# Changing a nanobody against a phosphocarrier protein

The target is a phosphocarrier protein from Thermodesulfobacteriota.

Target sequence: MGLTALTDQVTEIEQEFVVPNKLGFHARVAAQIVKTASRFRSDVRLIKDETSVNGKSILDVLSLECPQGTTVKVITRGDDAEDALKAVAELFQSKFGES

Starting nanobody, numbered sequentially along the chain: QVQLQESGGGLVQAGGSLRLSCAASGSSISDYSAGWYRQAPGKQRELVAAISSSGRTYYANSVKGRFTISRDNAANTVYLQMNSLKPEDTAVYYCNVWRDGRYSEFVDYWGQGTQVTVSS

All structures and effects described here are computed, and none comes from an experiment.

## 1. R102G

What happens when R102G removes a long, positively charged side chain from the nanobody's CDR3?

Prediction: Computed binding is essentially unchanged. Neither this variant nor its parent, the starting design, can be placed reliably on the target, so there are no contacts to compare. Arg102 stays.

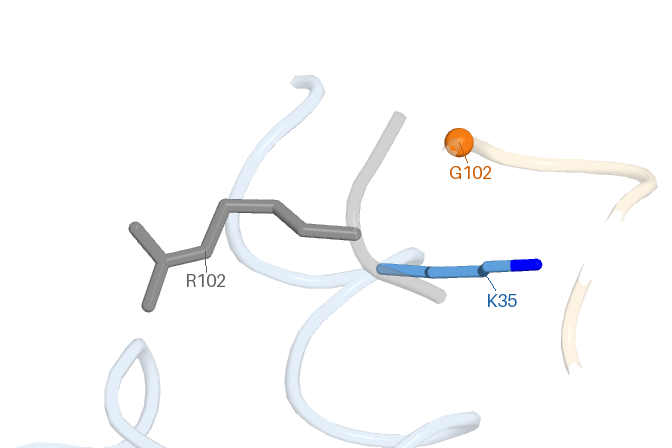
R102G is shown near target Lys35, with the parent overlaid on the variant's pose, the old side chain gray, the new residue orange and the target's residues blue. Throughout, dashed lines are the polar contacts of just the one model drawn; the text follows the consensus of the predictions, so the two can differ.

## 2. R56T and F106Y

How does the nanobody fare with R56T in CDR2 and F106Y in CDR3?

Prediction: The modelled interaction gets weaker. One change removes a positive charge and the other adds a hydroxyl to an aromatic ring, but with the binding position still uncertain, neither can be singled out. Both are dropped.

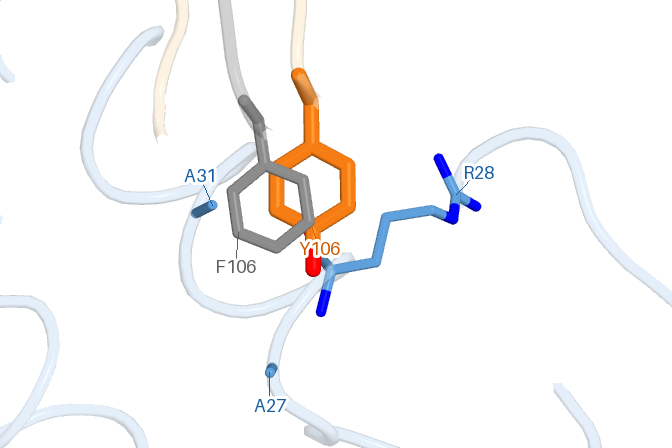
F106Y is shown with target Ala27, Arg28 and Ala31.

## 3. R56G and F106L

What if the same positions receive R56G and F106L instead?

Prediction: Computed binding goes down. Glycine frees the CDR2 backbone, while leucine keeps position 106 hydrophobic without a ring. The model offers no dependable interface to explain the loss, and the parent is kept.

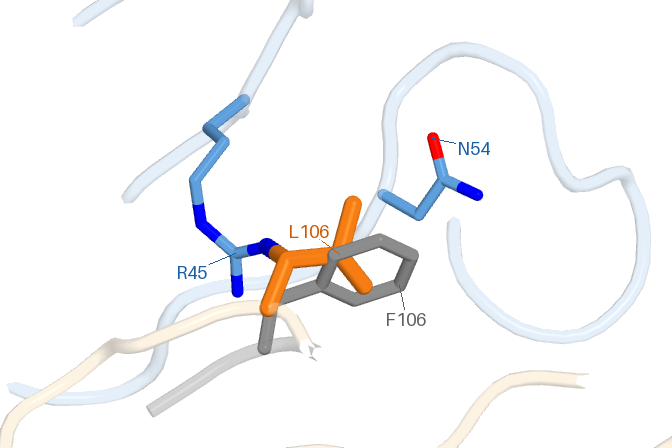
F106L appears beside target Arg45 and Asn54, with the parent overlaid on the variant's pose.

## 4. W98Y and S104R

Within CDR3, W98Y shrinks an aromatic side chain and S104R adds a positive charge. What is their joint effect?

Prediction: The pair weakens the modelled interaction. How the nanobody meets the target remains unresolved, so the cost could come from either change or both. Trp98 and Ser104 are retained.

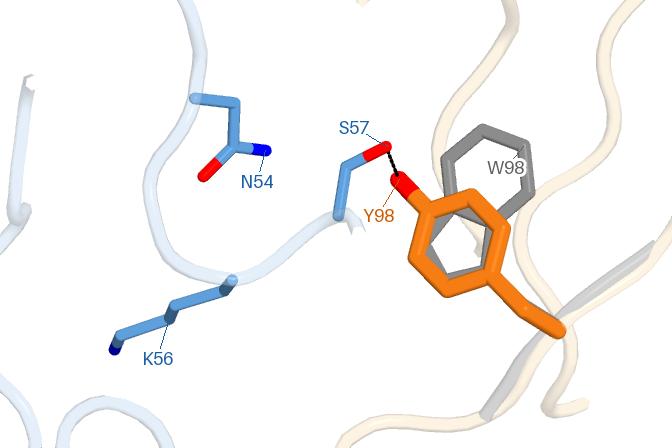
W98Y is drawn with target Asn54, Lys56 and Ser57, with the parent overlaid on the variant's pose.

## 5. R102L

What does a hydrophobic side chain, introduced by R102L, do in CDR3?

Prediction: Computed binding stays about level, and the placement is still uncertain. Since glycine and leucine both make little difference here, position 102 does not seem to be what limits the starting design. The change is not kept.

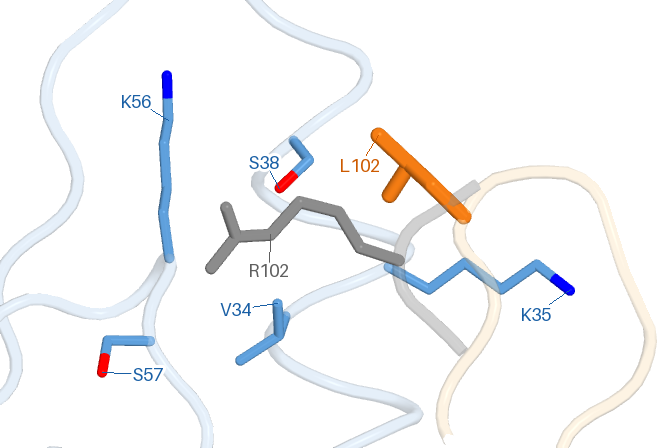
R102L is shown near target Val34, Lys35, Ser38, Lys56 and Ser57.

## 6. Y58F and F106V

Y58F removes a hydroxyl in CDR2, and F106V swaps a CDR3 ring for a short, branched side chain. Which way does the design move?

Prediction: The modelled interaction gets weaker, with no trustworthy contacts to show why. Every variant that has altered Phe106 up to now has lost ground, though each also carries a second change. The parent stands.

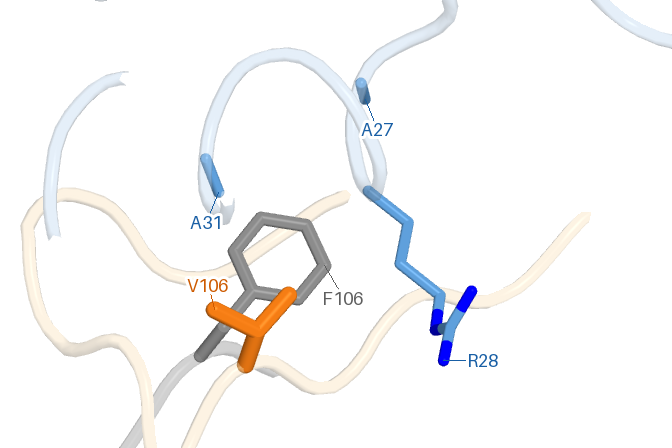
F106V is drawn alongside target Ala27, Arg28 and Ala31.

## 7. R56Y

What does R56Y do on its own in CDR2?

Prediction: Computed binding goes down. This isolates position 56 and shows that the starting design does better with a flexible, charged arginine than with tyrosine, although the unsettled structure gives no reason. Arg56 remains.

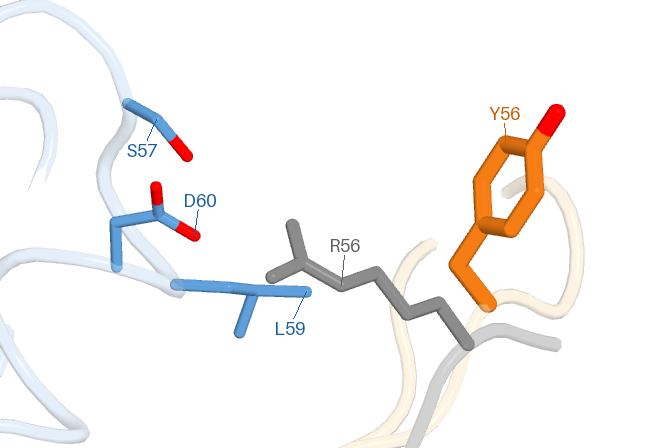
R56Y is shown with target Ser57, Leu59 and Asp60.

## 8. D100F

How does the design respond when D100F replaces a small acidic CDR3 residue with a large hydrophobic one?

Prediction: The modelled interaction weakens. Extra hydrophobic surface generally helps only where it fits a partner, and no reliable fit emerges here. The parent keeps Asp100.

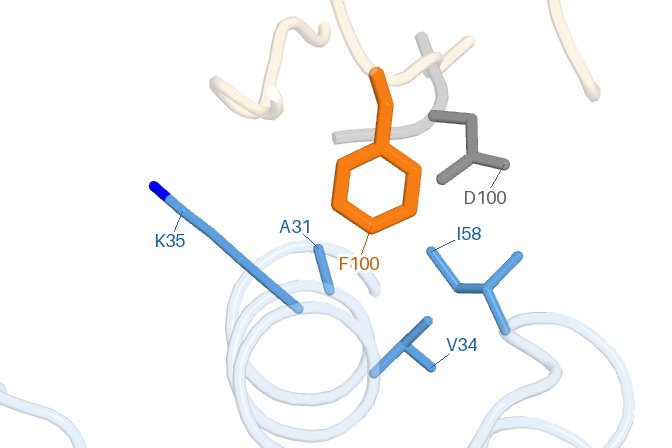
D100F appears with target Ala31, Val34, Lys35 and Ile58.

## 9. D100P and G101T

What follows from changing neighbouring CDR3 residues with D100P and G101T?

Prediction: Computed binding goes down. Adding proline and removing glycine both restrict the backbone, which may disfavor a useful loop shape, but there is no well-defined complex to check this against. Neither change is carried forward.

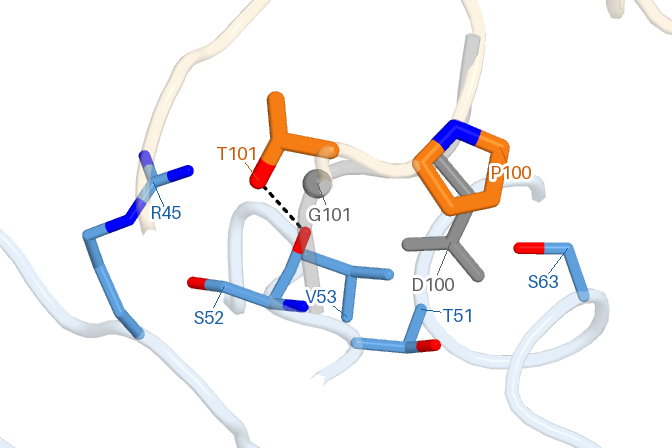
D100P and G101T are shown near target Arg45, Thr51, Ser52, Val53 and Ser63, with the parent overlaid on the variant's pose.

## 10. A50V

A50V enlarges a small hydrophobic side chain at the start of CDR2. What is the effect?

Prediction: The modelled interaction gets much stronger. The parent has no dependable position on the target, whereas this variant settles into a defined one, with its Val50 resting against Leu59 in a target helix.

Valine has two more methyl groups than alanine. They plausibly fill space beside the leucine and bury enough hydrophobic surface to favor one arrangement. The A50V variant becomes the parent.

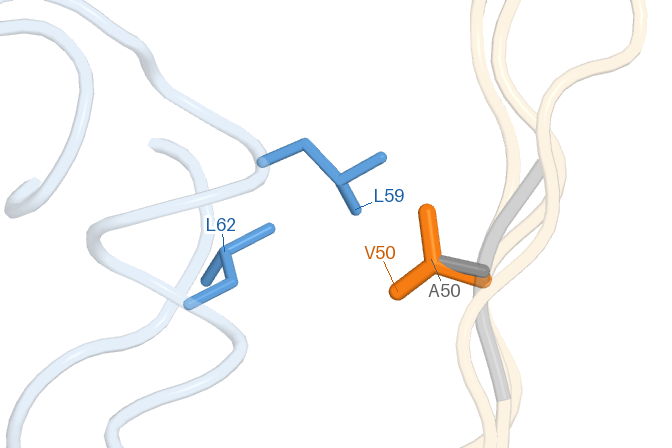
A50V is shown with target Leu59 and Leu62.

## 11. R56S and D100M

With Val50 in place, what do R56S in CDR2 and D100M in CDR3 do?

Prediction: Computed binding goes down. The parent's Arg56 just brushes target Leu59, and Ser56 makes no consistent contact. The parent's Asp100 lies against target Ile58, while Met100 only grazes target Ala31.

Both positions thus lose their original contact, which may explain the decline, though their shares cannot be separated. Even beside an isoleucine, a more hydrophobic residue need not pack better. Both changes are discarded.

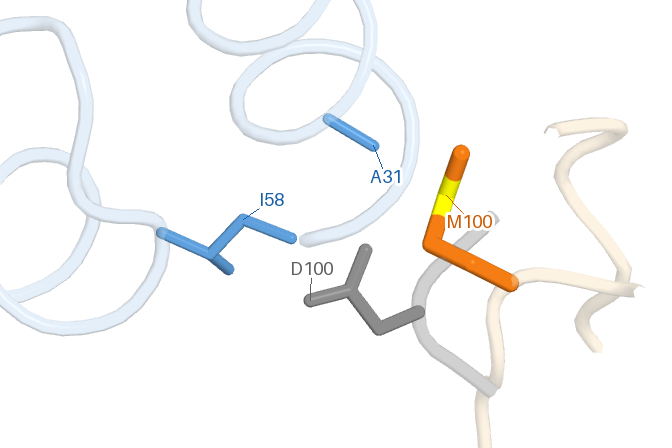
D100M is drawn with target Ala31 and Ile58.

## 12. F106N

What happens when F106N puts a small polar amide at this CDR3 position?

Prediction: The modelled interaction gets far weaker. In the parent, Phe106 covers Ala27, Arg28 and Ala31 on a target helix. With Asn106, the nanobody can no longer be placed reliably at all.

Alanines and the hydrocarbon stretch of an arginine offer a good bed for a flat ring, and asparagine is probably too small and polar to cover it. As a single change, this shows that the parent depends on Phe106, which stays.

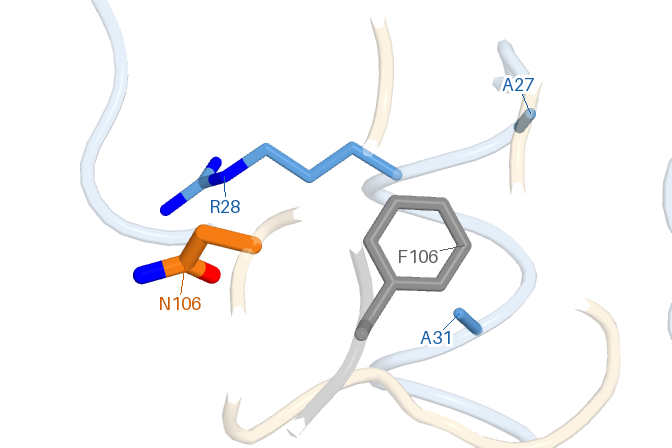
F106N is shown with target Ala27, Arg28 and Ala31, with the variant overlaid on the parent's pose.

## 13. Y58D

How does Y58D, which puts a short acidic side chain in CDR2, affect the design?

Prediction: Computed binding goes down sharply. The parent's Tyr58 lies against target Leu59, Ser63 and Glu65, and forms hydrogen bonds with Glu65 and the Ser63 backbone. The Asp58 variant has no well-defined binding position.

Aspartate offers little nonpolar surface to the leucine and would bring a negative charge near the glutamate. Either could account for the loss. The change is rejected.

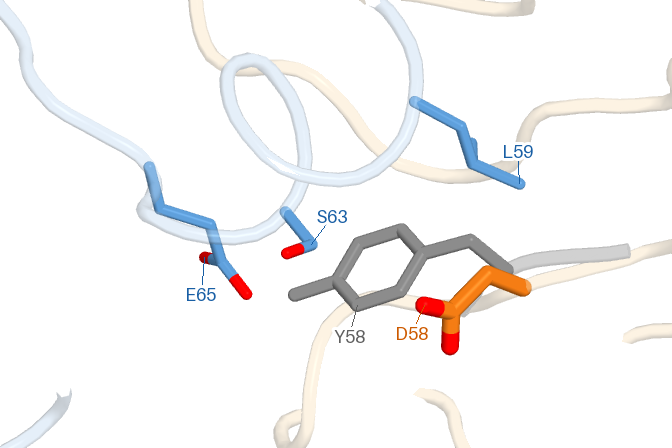
Y58D is shown with target Leu59, Ser63 and Glu65, with the variant overlaid on the parent's pose.

## 14. Y58V

What if the same tyrosine becomes a small hydrophobic residue through Y58V?

Prediction: The modelled interaction gets stronger. Val58 keeps the packing against target Leu59 and Ser63 but gives up the tyrosine's hydrogen bonds and its contact with Glu65. That target glutamate now forms a hydrogen bond with the backbone of nanobody framework residue Asn61.

Elsewhere, the nanobody's Gln44 loses a hydrogen bond to the target's Gln68 backbone, and its Leu47 no longer rests against target Leu62, suggesting a small shift in seating. Read alongside Y58D, the result implies that nonpolar contact at position 58 matters more than the tyrosine's hydrogen bonds. Y58V joins A50V in the parent.

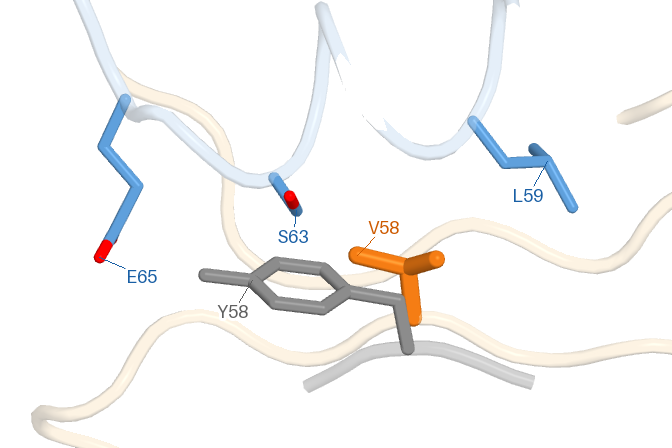
Y58V is drawn with target Leu59, Ser63 and Glu65.

## 15. G101D

What comes of adding a negative charge to CDR3 with G101D?

Prediction: Computed binding hardly moves. Neither Gly101 nor Asp101 makes lasting contact with the target, so the new charge apparently has little to attract or repel there. The parent keeps its glycine.

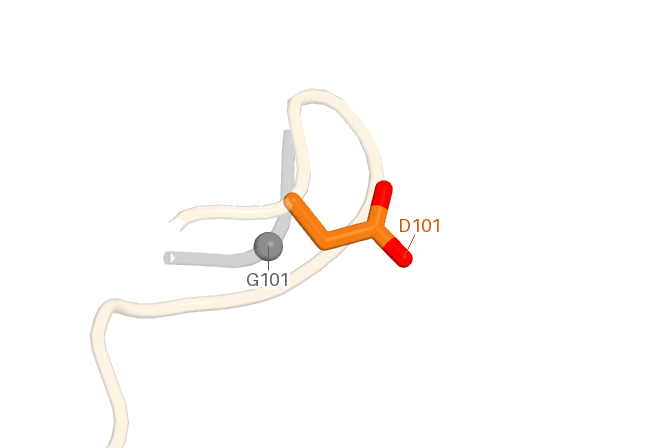
G101D is shown with no target residue near enough to draw.

## 16. S52E and D108E

How does the design fare with glutamates introduced by S52E in CDR2 and D108E in CDR3?

Prediction: Computed binding goes up. The nanobody's Ser52 only skims target Leu59, whereas Glu52 packs against it, presumably through the hydrocarbon part of its side chain. The nanobody's Asp108 makes only glancing contact with target His26 and Arg28. Glu108 forms hydrogen bonds with His26 and the backbone of Ala27 and Arg28, and also rests against Ala27.

The extra methylene probably lets the carboxylate reach the start of that target helix, where exposed backbone NH groups suit a negative charge. Both positions gain contact, so neither change can take the credit alone. Both are kept.

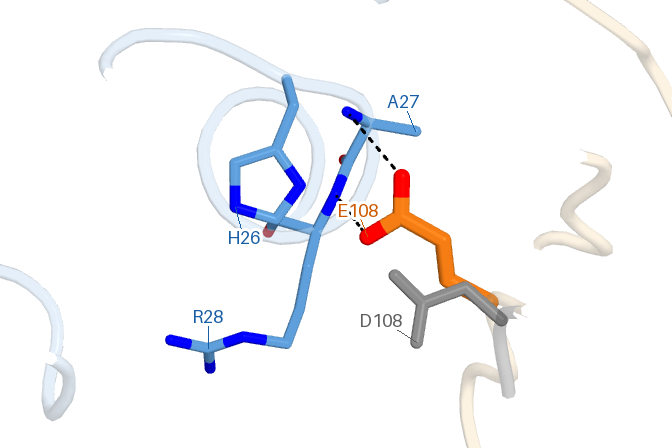
D108E is shown with target His26, Ala27 and Arg28.

## What this target wants from a binder

The best design carries A50V, S52E, Y58V and D108E. Its modelled interaction is far stronger than that of the starting nanobody, and its interface is predicted with confidence.

Final sequence: QVQLQESGGGLVQAGGSLRLSCAASGSSISDYSAGWYRQAPGKQRELVAVIESSGRTVYANSVKGRFTISRDNAANTVYLQMNSLKPEDTAVYYCNVWRDGRYSEFVEYWGQGTQVTVSS

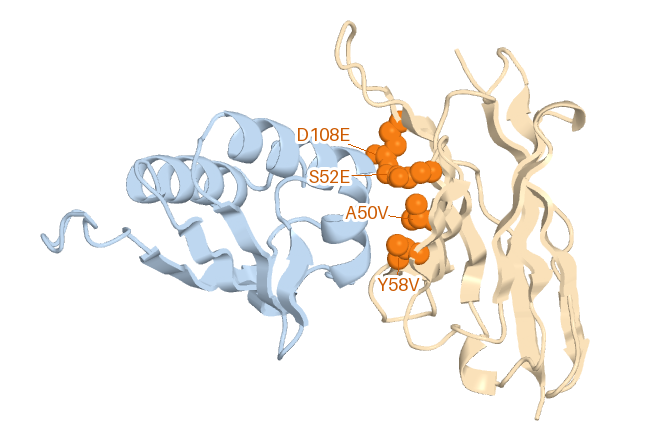
The whole final complex is shown with the target pale blue, the nanobody pale orange and the side chains that differ from the start as orange spheres.

Around target Leu59, the predictions favor compact hydrophobic side chains in CDR2. Val50 brings the largest gain, and Val58 reaches both Leu59 and Ser63. The longer Glu52 and Arg56 also lie against that leucine.

At the target helix bearing Ala27, Arg28 and Ala31, they favor the aromatic ring of nanobody Phe106, along with an acidic residue at 108 long enough to reach target His26 and the adjoining backbone. The evidence for Glu108 comes only in combination with Glu52. Also in CDR3, Trp98 meets target Ala27 and Leu62, and Asp100 meets target Ile58.

The nanobody framework completes the modelled interface, though no variant tests these positions. Its Tyr37 and Trp110 contact target His26, its Arg45 and Trp110 contact target Leu23, its Gln44 lies against target Gln68, and its Asn61 backbone bonds to target Glu65.

The predictions argue most strongly against aspartate at nanobody position 58 and asparagine at 106, both small polar residues where nonpolar packing appears to be needed. They also give no support to replacing Arg56 or Asp100, although much of that evidence comes from paired changes or uncertain structures. Single changes at 101 and 102 make little computed difference.